# A nanobody against a ubiquitin-like domain from Emiliania huxleyi

Our target is a ubiquitin-like domain-containing protein from the alga Emiliania huxleyi, possibly just one domain of it. Our binder is a 122-residue nanobody.

Here is the target: MGCTIAVKVVDQDGREDAYIVEMDNSLAPMTDQYCHTRGIGDSSRSTLRFLFDGERVNSHQTPRMLELEDGDCIDVMTEQLGGVEYGSRGDHGADQYSIHTYLP

And here is the starting nanobody: QVQLVETGGGLVQAGGSLRLSCAASGNDFIVEPMGWYRQAPGKQRELVAAITSSGTTKYADSVQGRFTISRDNAKNAVYLQMNSLTPEDTAVYFCNAYVTPPDDRRGLYPYWGQGTQVTVSS

This is the structural model for those sequences.
Amino acid sequence: MGCTIAVKVVDQDGREDAYIVEMDNSLAPMTDQYCHTRGIGDSSRSTLRFLFDGERVNSHQTPRMLELEDGDCIDVMTEQLGGVEYGSRGDHGADQYSIHTYLP
Amino acid sequence: QVQLVETGGGLVQAGGSLRLSCAASGNDFIVEPMGWYRQAPGKQRELVAAITSSGTTKYADSVQGRFTISRDNAKNAVYLQMNSLTPEDTAVYFCNAYVTPPDDRRGLYPYWGQGTQVTVSS
């Protein structure tokens, strides 16, 4: 069991999810969980970009390689405007402070 | 400021049980996730168990089946039921929580308790 940190992932709509990740493991479990939770299939996955500090995050990289620190934010973007209204969240505006955390 | 207060540590004989409790005190914040870590002398701090507000859990392999984490969202409290204890479980146990403040929704800030000693004698 290695050292863990929490990382927040924020999409273009401002939706936020948190992930507890191990410093020396690849980020693939996190990106896999993100896609699973959002219903993003393998064919659509190539349209996603995960960014830290403006740099692309590849799934084989570890938090240590990226110099992520506990509580850092990763932004996710798509090349298309798809997913503005995923069915997994309620409609607009109810509780903007509600955050789901995943333990991939 | 958020404070984590642990209780329930102590000395117990092997095969025994102990229940740890930890509550996050403070106002108007989101606490997610919460968990327990432990550190034995000369060893690295390790995750024991974590739990999300929705009840999803993760356990270290060494405690799976013996320890149970649970939480009370109304109190921002987390509990660790430790059964079938062995001397290898002897450590300082730390409560951990992540907090998103109401005025900084992108914030995710870790907080740690002071730790509580658990000693398992043979």
């Amino acid at each position: 069991m290695g050292c863990t940190i929490a990382v927040k992932v924020v999409d273009q709509d401002g939706r936020e999810d948190a992930y507890i990740v191990e410093m020396d493991n690849s980020l693939a479990p996190m990106t896999d969980q993100y896609c699973h939770t959002r219903g993003i299939g393998d064919s659509s996955r190539s349209t996603l970009r995960f960014l830290f500090d403006g740099e692309r995050v590849n799934s084989h990289q570890t938090p240590r390689m990226l110099e992520l620190e506990d509580g850092d934010c990763i932004d996710v973007m798509t090349e298309q405007l798809g997913g503005v209204e995923y069915g997994s969240r309620g409609d607009h505006g109810a509780d903007q402070y509600s955050i789901h955390t995943y333990l991939p | 400021q958020v404070q984590l207060v642990e209780t329930g540590g102590g000395l117990v004989q092997a095969g025994g049980s102990l229940r740890l409790s930890c509550a996050a005190s403070g106002n108007d914040f989101i606490v997610e996730p919460m968990g327990w870590y432990r550190q034995a002398p000369g060893k690295q701090r390790e995750l024991v168990a974590a739990i999300t507000s929705s009840g999803t859990t993760k356990y270290a392999d060494s405690v799976q089946g013996r320890f149970t984490i649970s939480r009370d969202n109304a109190k921002n409290a987390v509990y660790l039921q430790m059964n079938s204890l062995t001397p290898e479980d002897t450590a300082v146990y730390f409560c951990n929580a992540y907090v998103t403040p109401p005025d900084d929704r992108r914030g995710l800030y870790p907080y740690w308790g002071q730790g509580t000693q658990v000693t398992v004698s043979s």

The site lies across the target's strands, around Ala6, Lys8, Ile20 and Asp75, and takes in Asp70 on a loop and the C-terminal stretch from Tyr97 to Pro104. I number each chain sequentially, without an antibody scheme.

Every structure and every change in binding here is computed, and none is measured. Each step edits the best design so far, which I call the parent sequence, and is compared with it.

## The binder's CDR3 and CDR1 around target Ala6

We begin with Y98I. The binder's Tyr98, in CDR3, rests against target Ala6 and Asp70 and hydrogen-bonds to that aspartate. Once Y98I is made, the predicted interaction is severely undermined. No reliable bound structure emerges, plausibly because isoleucine has neither the ring nor the hydroxyl.

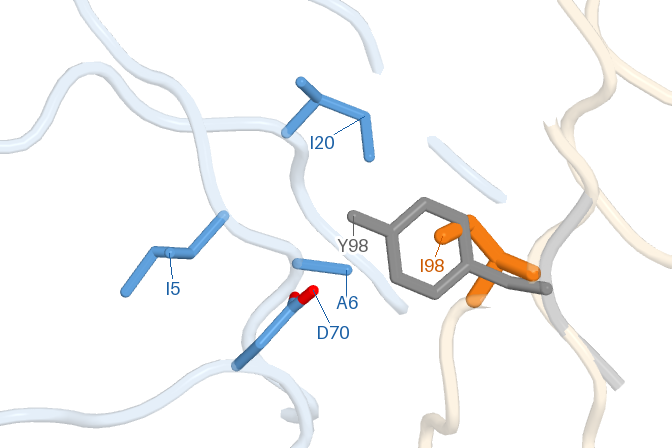
Y98I laid onto the earlier pose near target Ala6 and Asp70, with the old side chain gray, the new one orange and target residues blue. Each close-up shows one of several predicted models, with close polar atoms joined by dashes; the discussion ignores those that don't recur across predictions.

Next is I30L, in CDR1, where the isoleucine leans on target Tyr97. At a quick look, the prediction seems binding-neutral. Leucine touches target Ser98 and Ile99 instead, apparently trading one hydrophobic contact for an equivalent. We stay with the parent sequence.

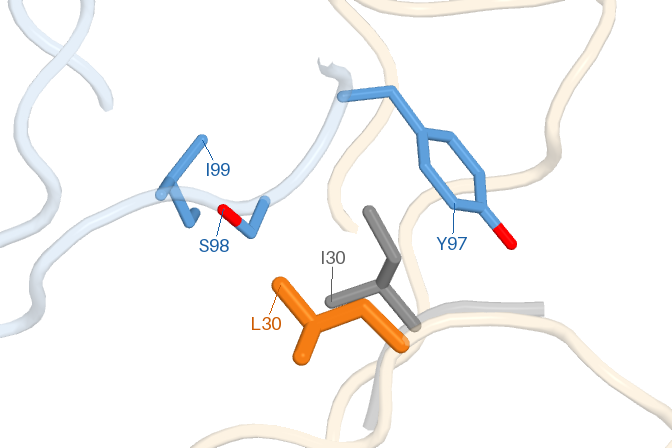
I30L beside target Tyr97, Ser98 and Ile99.

Y98S takes us back to the tyrosine on target Ala6 and Asp70. Swapped into the parent sequence, it greatly impairs predicted binding, and the pose becomes uncertain. Serine keeps a hydroxyl, but probably holds it too close to the backbone to reach the aspartate.

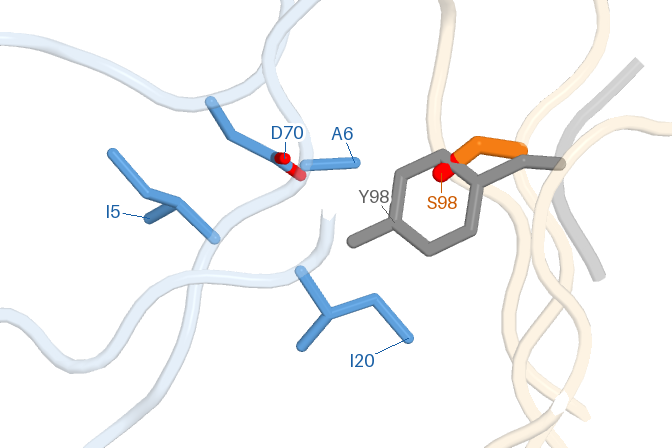
Y98S near target Ile5, Ala6, Ile20 and Asp70.

Now take L108Y, at a CDR3 leucine that also lies against target Ala6. Predicted affinity worsens sharply. We get no trustworthy complex to inspect, but a long, rigid ring may fit poorly where leucine meets the strand.

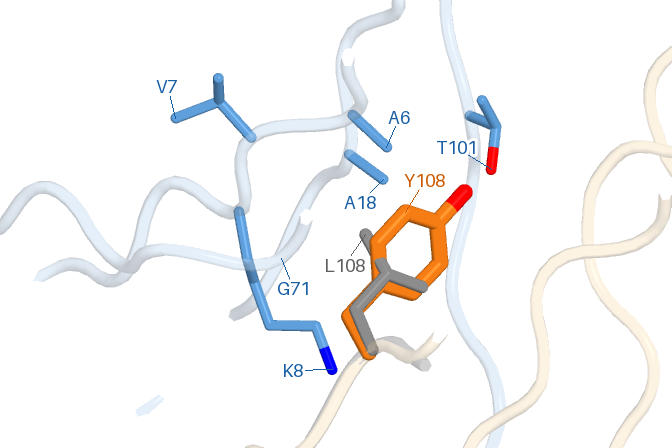
L108Y laid onto the earlier pose, with target Ala6, Val7, Lys8 and Ala18.

P33Y replaces a CDR1 proline in contact with target Ile20 and Thr101. Relative to the parent sequence, it is expected to bind far worse. The nanobody cannot be placed with confidence, and my guess is that tyrosine is too large for this space.

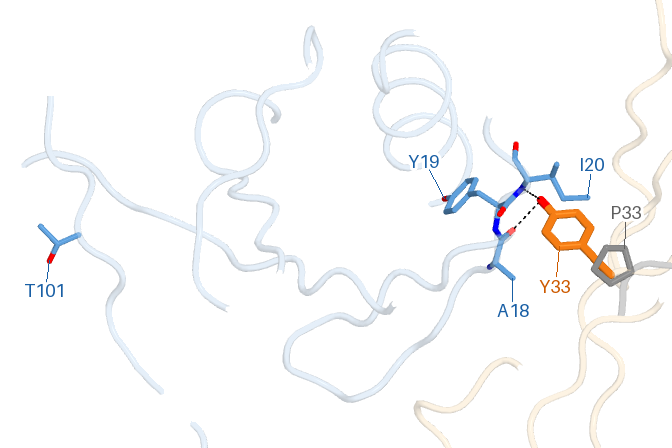
P33Y near target Ala18, Tyr19, Ile20 and Thr101.

## Polar contacts and the binder's CDR3 loop

This step combines T56I and T100R. The binder's Thr56, in CDR2, only grazes target Leu103, while its Thr100, in CDR3, hydrogen-bonds to target Lys8. With both made, the modelled interaction is badly undermined and no clear pose remains. An arginine beside a lysine could be repulsive, but we cannot separate the two substitutions.

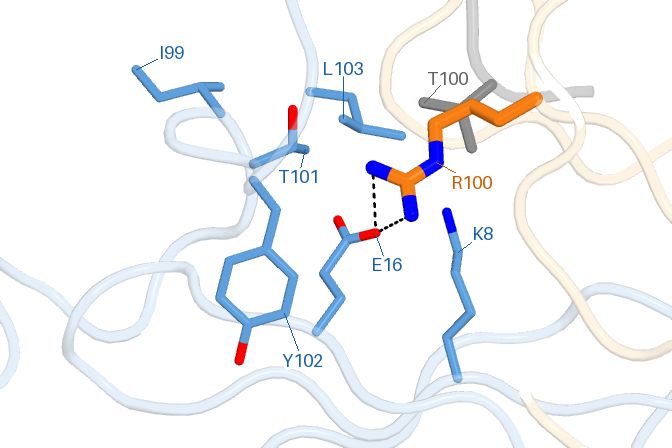
T100R, with target Lys8, Glu16 and Thr101.

Then come K58F and R106V. The binder's Lys58, in CDR2, touches target Leu103 and hydrogen-bonds to the backbone of Pro104. Its Arg106, in CDR3, lies on target Val10 and forms a salt bridge with Asp75. The prediction suggests this pair hurts binding a great deal, leaving the pose unresolved. Neither new side chain can make those polar bonds, so either or both may be responsible.

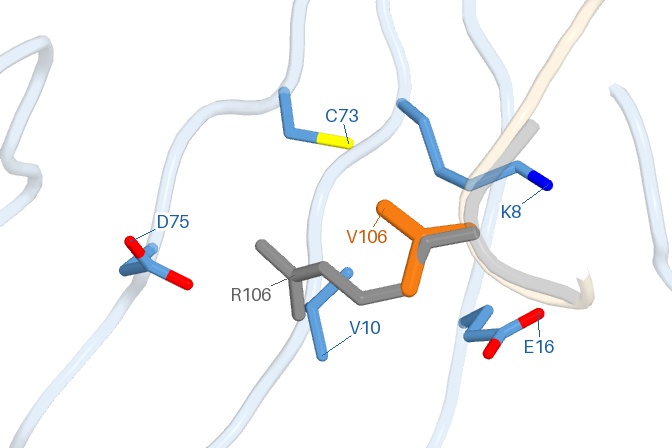
R106V laid onto the earlier pose, near target Val10, Cys73 and Asp75.

Y98L puts leucine in place of the tyrosine that meets target Ala6 and Asp70. In the parent sequence, this heavily impairs computed binding, again without a dependable pose. Together with isoleucine and serine, it suggests that neither hydrophobic bulk nor a hydroxyl is enough alone.

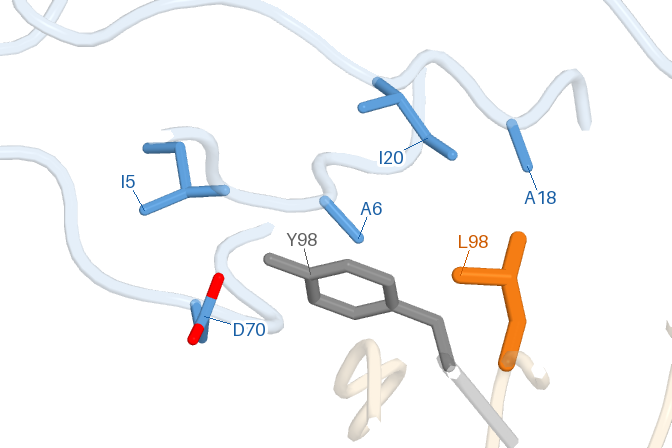
Y98L, with target Ala6, Ala18, Ile20 and Asp70.

P102L changes a CDR3 proline that has no lasting contact with the target. Predicted affinity improves greatly, and this becomes the parent sequence. Leucine makes no steady contact either, but its surroundings change. The binder's Leu108 adds target Val7 and Ala18, and its Glu32 comes near the like-charged target Glu16. Binder Ile30 and Arg105 leave target Tyr97, and binder Pro110 leaves Asp70. Removing proline's backbone constraint may let the loop settle better, though the contacts do not establish that.

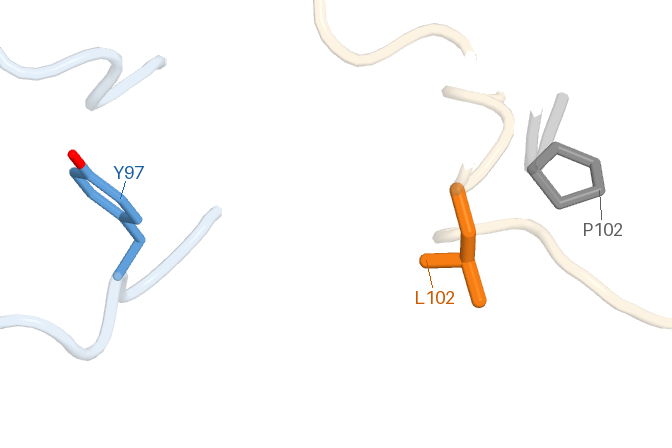
P102L, with target Tyr97.

## The binder's three loops and the target's strands

Now we pair I30D with L108F. The binder's Ile30 currently touches target Ile99, and its Leu108 covers target Ala6, Val7, Lys8, Ala18 and Gly71. Against the new parent sequence, the pair is predicted to bind far worse. Aspartate finds no steady partner, while phenylalanine keeps leucine's neighbors. The pose shifts, breaking the hydrogen bond from binder Tyr37, in the framework, to target Thr4, and the contact of binder Tyr98 with target Ile20. Crowding by the ring would fit L108Y too, but the aspartate may share the blame.

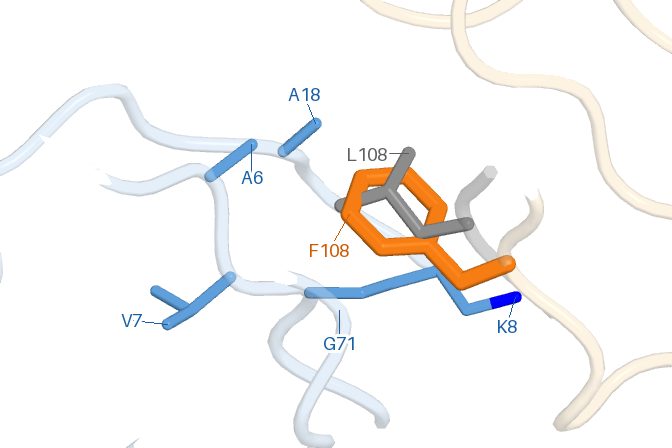
L108F against target Ala6, Val7, Lys8, Ala18 and Gly71.

T56D alters the CDR2 threonine, which now just brushes target Tyr102. Once it is made, the predicted interaction is much weaker. Aspartate only skims target Leu103, and binder Arg106 loses its contact with target Cys73. These small changes do not explain so large a drop.

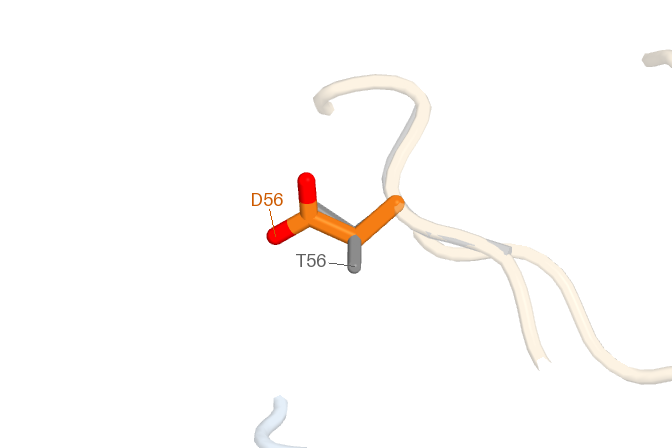
T56D with the old binder laid onto the new pose, and no target residue close enough to draw.

T100D puts an acid where the binder's threonine hydrogen-bonds to target Lys8. By prediction, it seems to hurt binding severely. The aspartate does form a salt bridge with Lys8, but it also sits near target Glu16. Binder Leu108 gains a backbone hydrogen bond to target Gly71 but loses Ala6, and binder Tyr98 loses target Ile20. With opposite charges side by side on the target, a small neutral residue may suit best, which would also fit T100R.

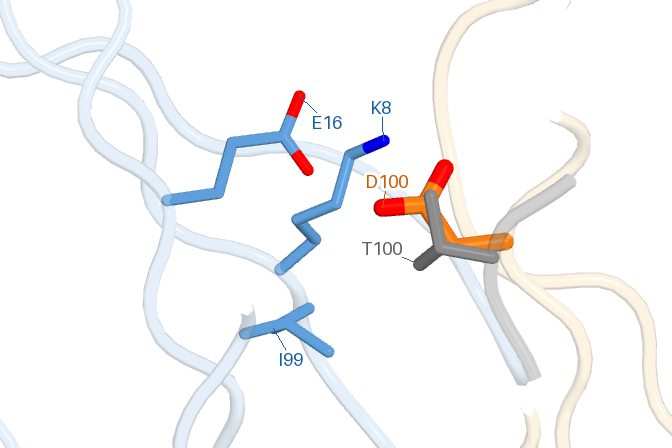
T100D near target Lys8, Glu16 and Ile99.

The next step joins S54E and Y98W. The binder's Ser54, in CDR2, lightly touches target His100, Thr101 and Tyr102. Its Tyr98 sits on target Ala6, Ile20 and Asp70, still hydrogen-bonded to the last. Swapped in together, they strongly impair modelled binding, and no convincing pose is found. Tryptophan is bulkier and lacks the hydroxyl, but the added charge could matter too.

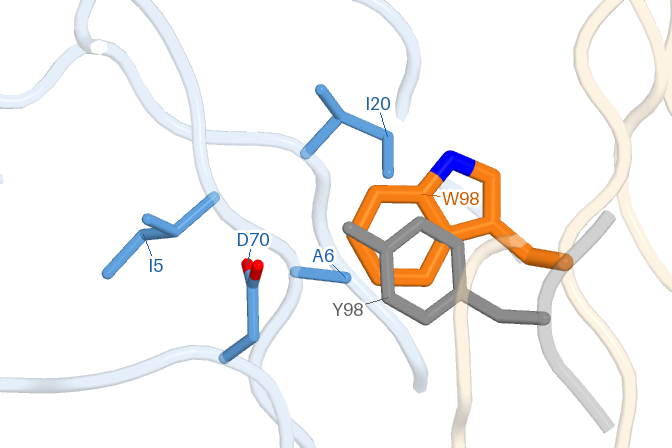
Y98W near target Ile5, Ala6, Ile20 and Asp70.

Consider E32N with R106S. The binder's Glu32, in CDR1, forms a salt bridge with target Lys8, touches Ala18 and lies near Glu16. Its Arg106 rests on target Cys73 and pairs with Asp75. Predicted affinity falls steeply, and the binding arrangement is unclear. Both salt bridges are given up at once, so neither loss can be singled out.

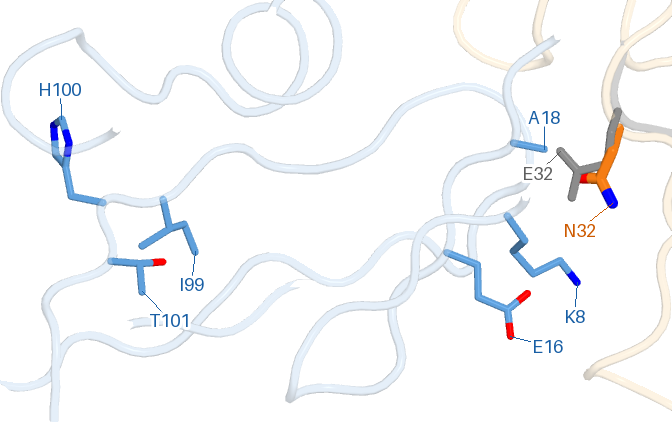
E32N, with target Lys8, Glu16 and Ala18.

Y98F and R105Q come together. The binder's Tyr98 has the same contacts with target Ala6, Ile20 and Asp70. Its Arg105, in CDR3, binds target Lys8 through its backbone and forms a salt bridge with Glu16. Relative to the parent sequence, the expectation is far worse binding, with no reliable structure. Phenylalanine lacks only the hydroxyl, but the arginine's charge goes too, so this does not isolate the bond to Asp70.

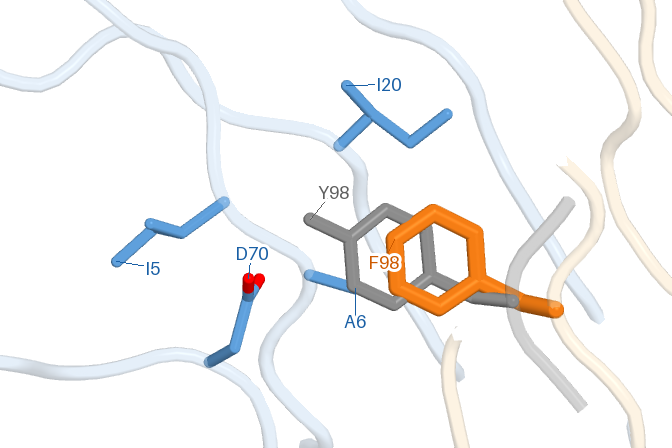
Y98F beside target Ala6, Ile20 and Asp70.

## The binder's CDR1 and CDR2 around target Ala18

P33I returns to the CDR1 proline against target Ile20 and Thr101. Once it is made, the predicted interaction is strengthened, and we carry it forward. Isoleucine lies along target Ala18, Tyr19 and Ile20, and binder Lys58 now reaches Ile20 too. Binder Tyr37, Tyr98 and Leu108 give up target Thr4, Ile20 and Ala18, respectively. A medium-sized branched side chain seems to fill this hydrophobic patch, where tyrosine was probably too big.

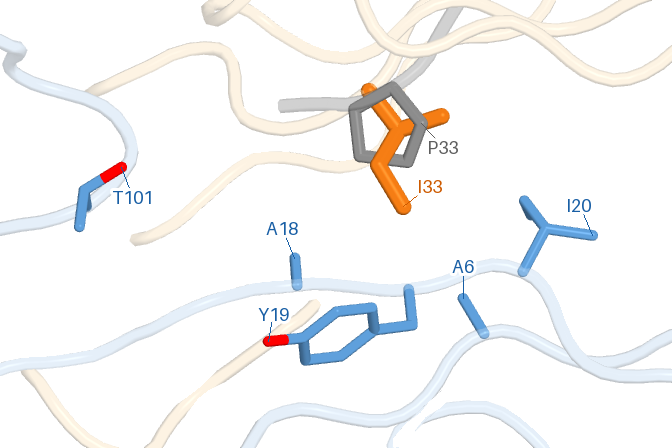
P33I against target Ala18, Tyr19 and Ile20.

Next we combine E32H and S54N. The binder's Glu32 still pairs with target Lys8, touches Ala18 and sits near Glu16, while its Ser54 has no steady partner. In the prediction the pair seems to help binding, and both join the parent sequence. Histidine lies against target Lys8, Glu16 and Ala18 and hydrogen-bonds to Glu16, which also gains a salt bridge from binder Arg105. Asparagine hydrogen-bonds to Thr37 on a target helix. Relief of the acid-to-acid repulsion and the new helix contact are both plausible reasons, and the credit stays with the pair.

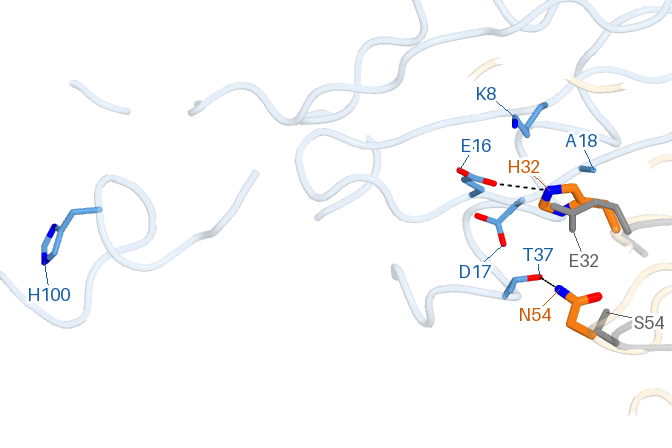
E32H and S54N, with target Lys8, Glu16, Ala18 and Thr37.

## The binder's Gly107 and the target's Asp70 loop

G107R replaces a CDR3 glycine whose backbone hydrogen-bonds to target Lys8. Swapped into the parent sequence, it impairs predicted binding. Arginine hydrogen-bonds to the backbone of target Asp70, touches Gly71 and forms a salt bridge with Asp72, and binder Leu108 gains a backbone bond to Gly71. But the glycine's bond to Lys8 is gone, as is the contact of binder His32 with that lysine. The hold on Lys8 appears to be worth more than the additions.

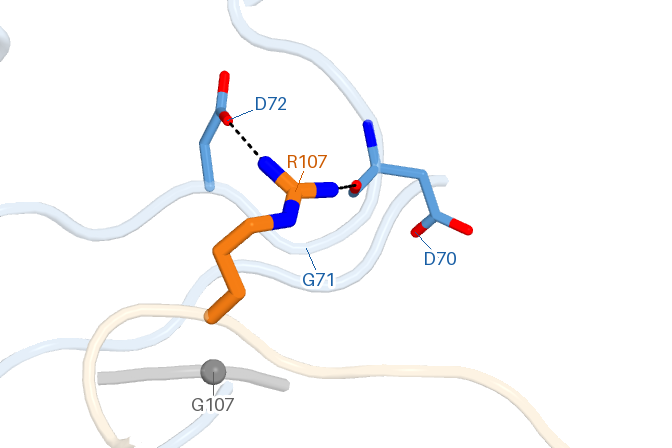
G107R beside target Asp70, Gly71 and Asp72.

Now take N54P with G107R. The binder's Asn54 hydrogen-bonds to target Thr37, and its Gly107 to target Lys8. Predicted affinity worsens, so neither is kept. Proline makes no steady contact, arginine again turns to the Asp70 loop, and binder Leu108 adds target Ala18 and the Gly71 backbone bond. G107R was already unfavorable alone, so we cannot say what losing Thr37 costs.

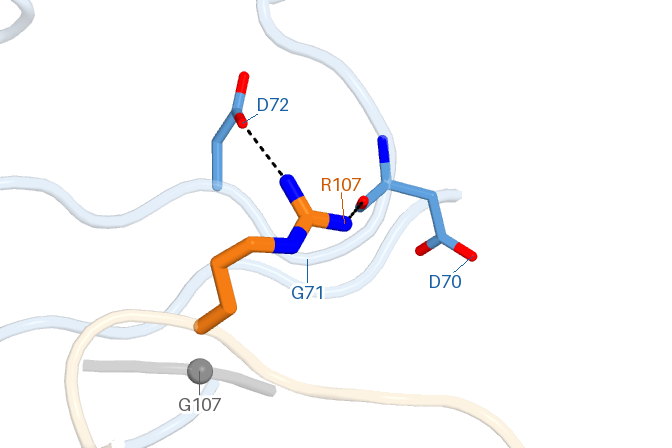
G107R, from the variant also carrying N54P, with target Asp70, Gly71 and Asp72.

## The whole interface

The best design carries E32H, P33I, S54N and P102L. It is predicted to bind far better than the start, with a confidently modelled interface.

Its sequence is: QVQLVETGGGLVQAGGSLRLSCAASGNDFIVHIMGWYRQAPGKQRELVAAITSNGTTKYADSVQGRFTISRDNAKNAVYLQMNSLTPEDTAVYFCNAYVTPLDDRRGLYPYWGQGTQVTVSS

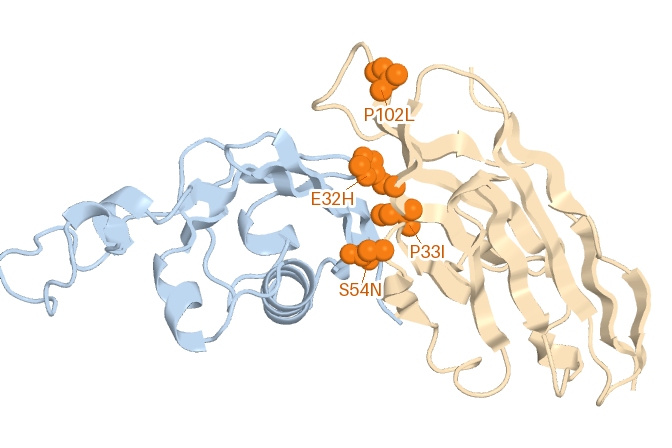
The final complex, with the target pale blue, the binder pale orange and the side chains that differ from the start as orange spheres.

So what does this target want? The predictions favor a CDR3 that holds target Lys8 through a small, neutral Thr100 and the backbones of Arg105 and Gly107. They favor the binder's Tyr98 for reaching across target Ala6 to Asp70, and its Leu108 for lying along target Ala6 to Lys8. Binder Arg105 and Arg106 supply positive charge for target Glu16 and Asp75, although neither was changed alone. At binder position 102, leucine is strongly preferred to proline, perhaps for the shape of the loop.

In CDR1, the predictions favor a branched hydrophobic residue at 33 over target Ala18 to Ile20. They also favor His32, bonded to target Glu16, together with Asn54 in CDR2, bonded to target Thr37. CDR2 completes the interface with Thr56 hydrogen-bonded to target Gln33, and Lys58 on target Ile20 and paired with Glu22.

On the binder, they argue against replacing Tyr98, against tyrosine at 33, aromatic rings at 108, aspartate at 56 and a charge at 100. Be wary, too, of a new salt bridge that disturbs the existing contacts with target Lys8, since both T100D and G107R gain one and are predicted to bind worse.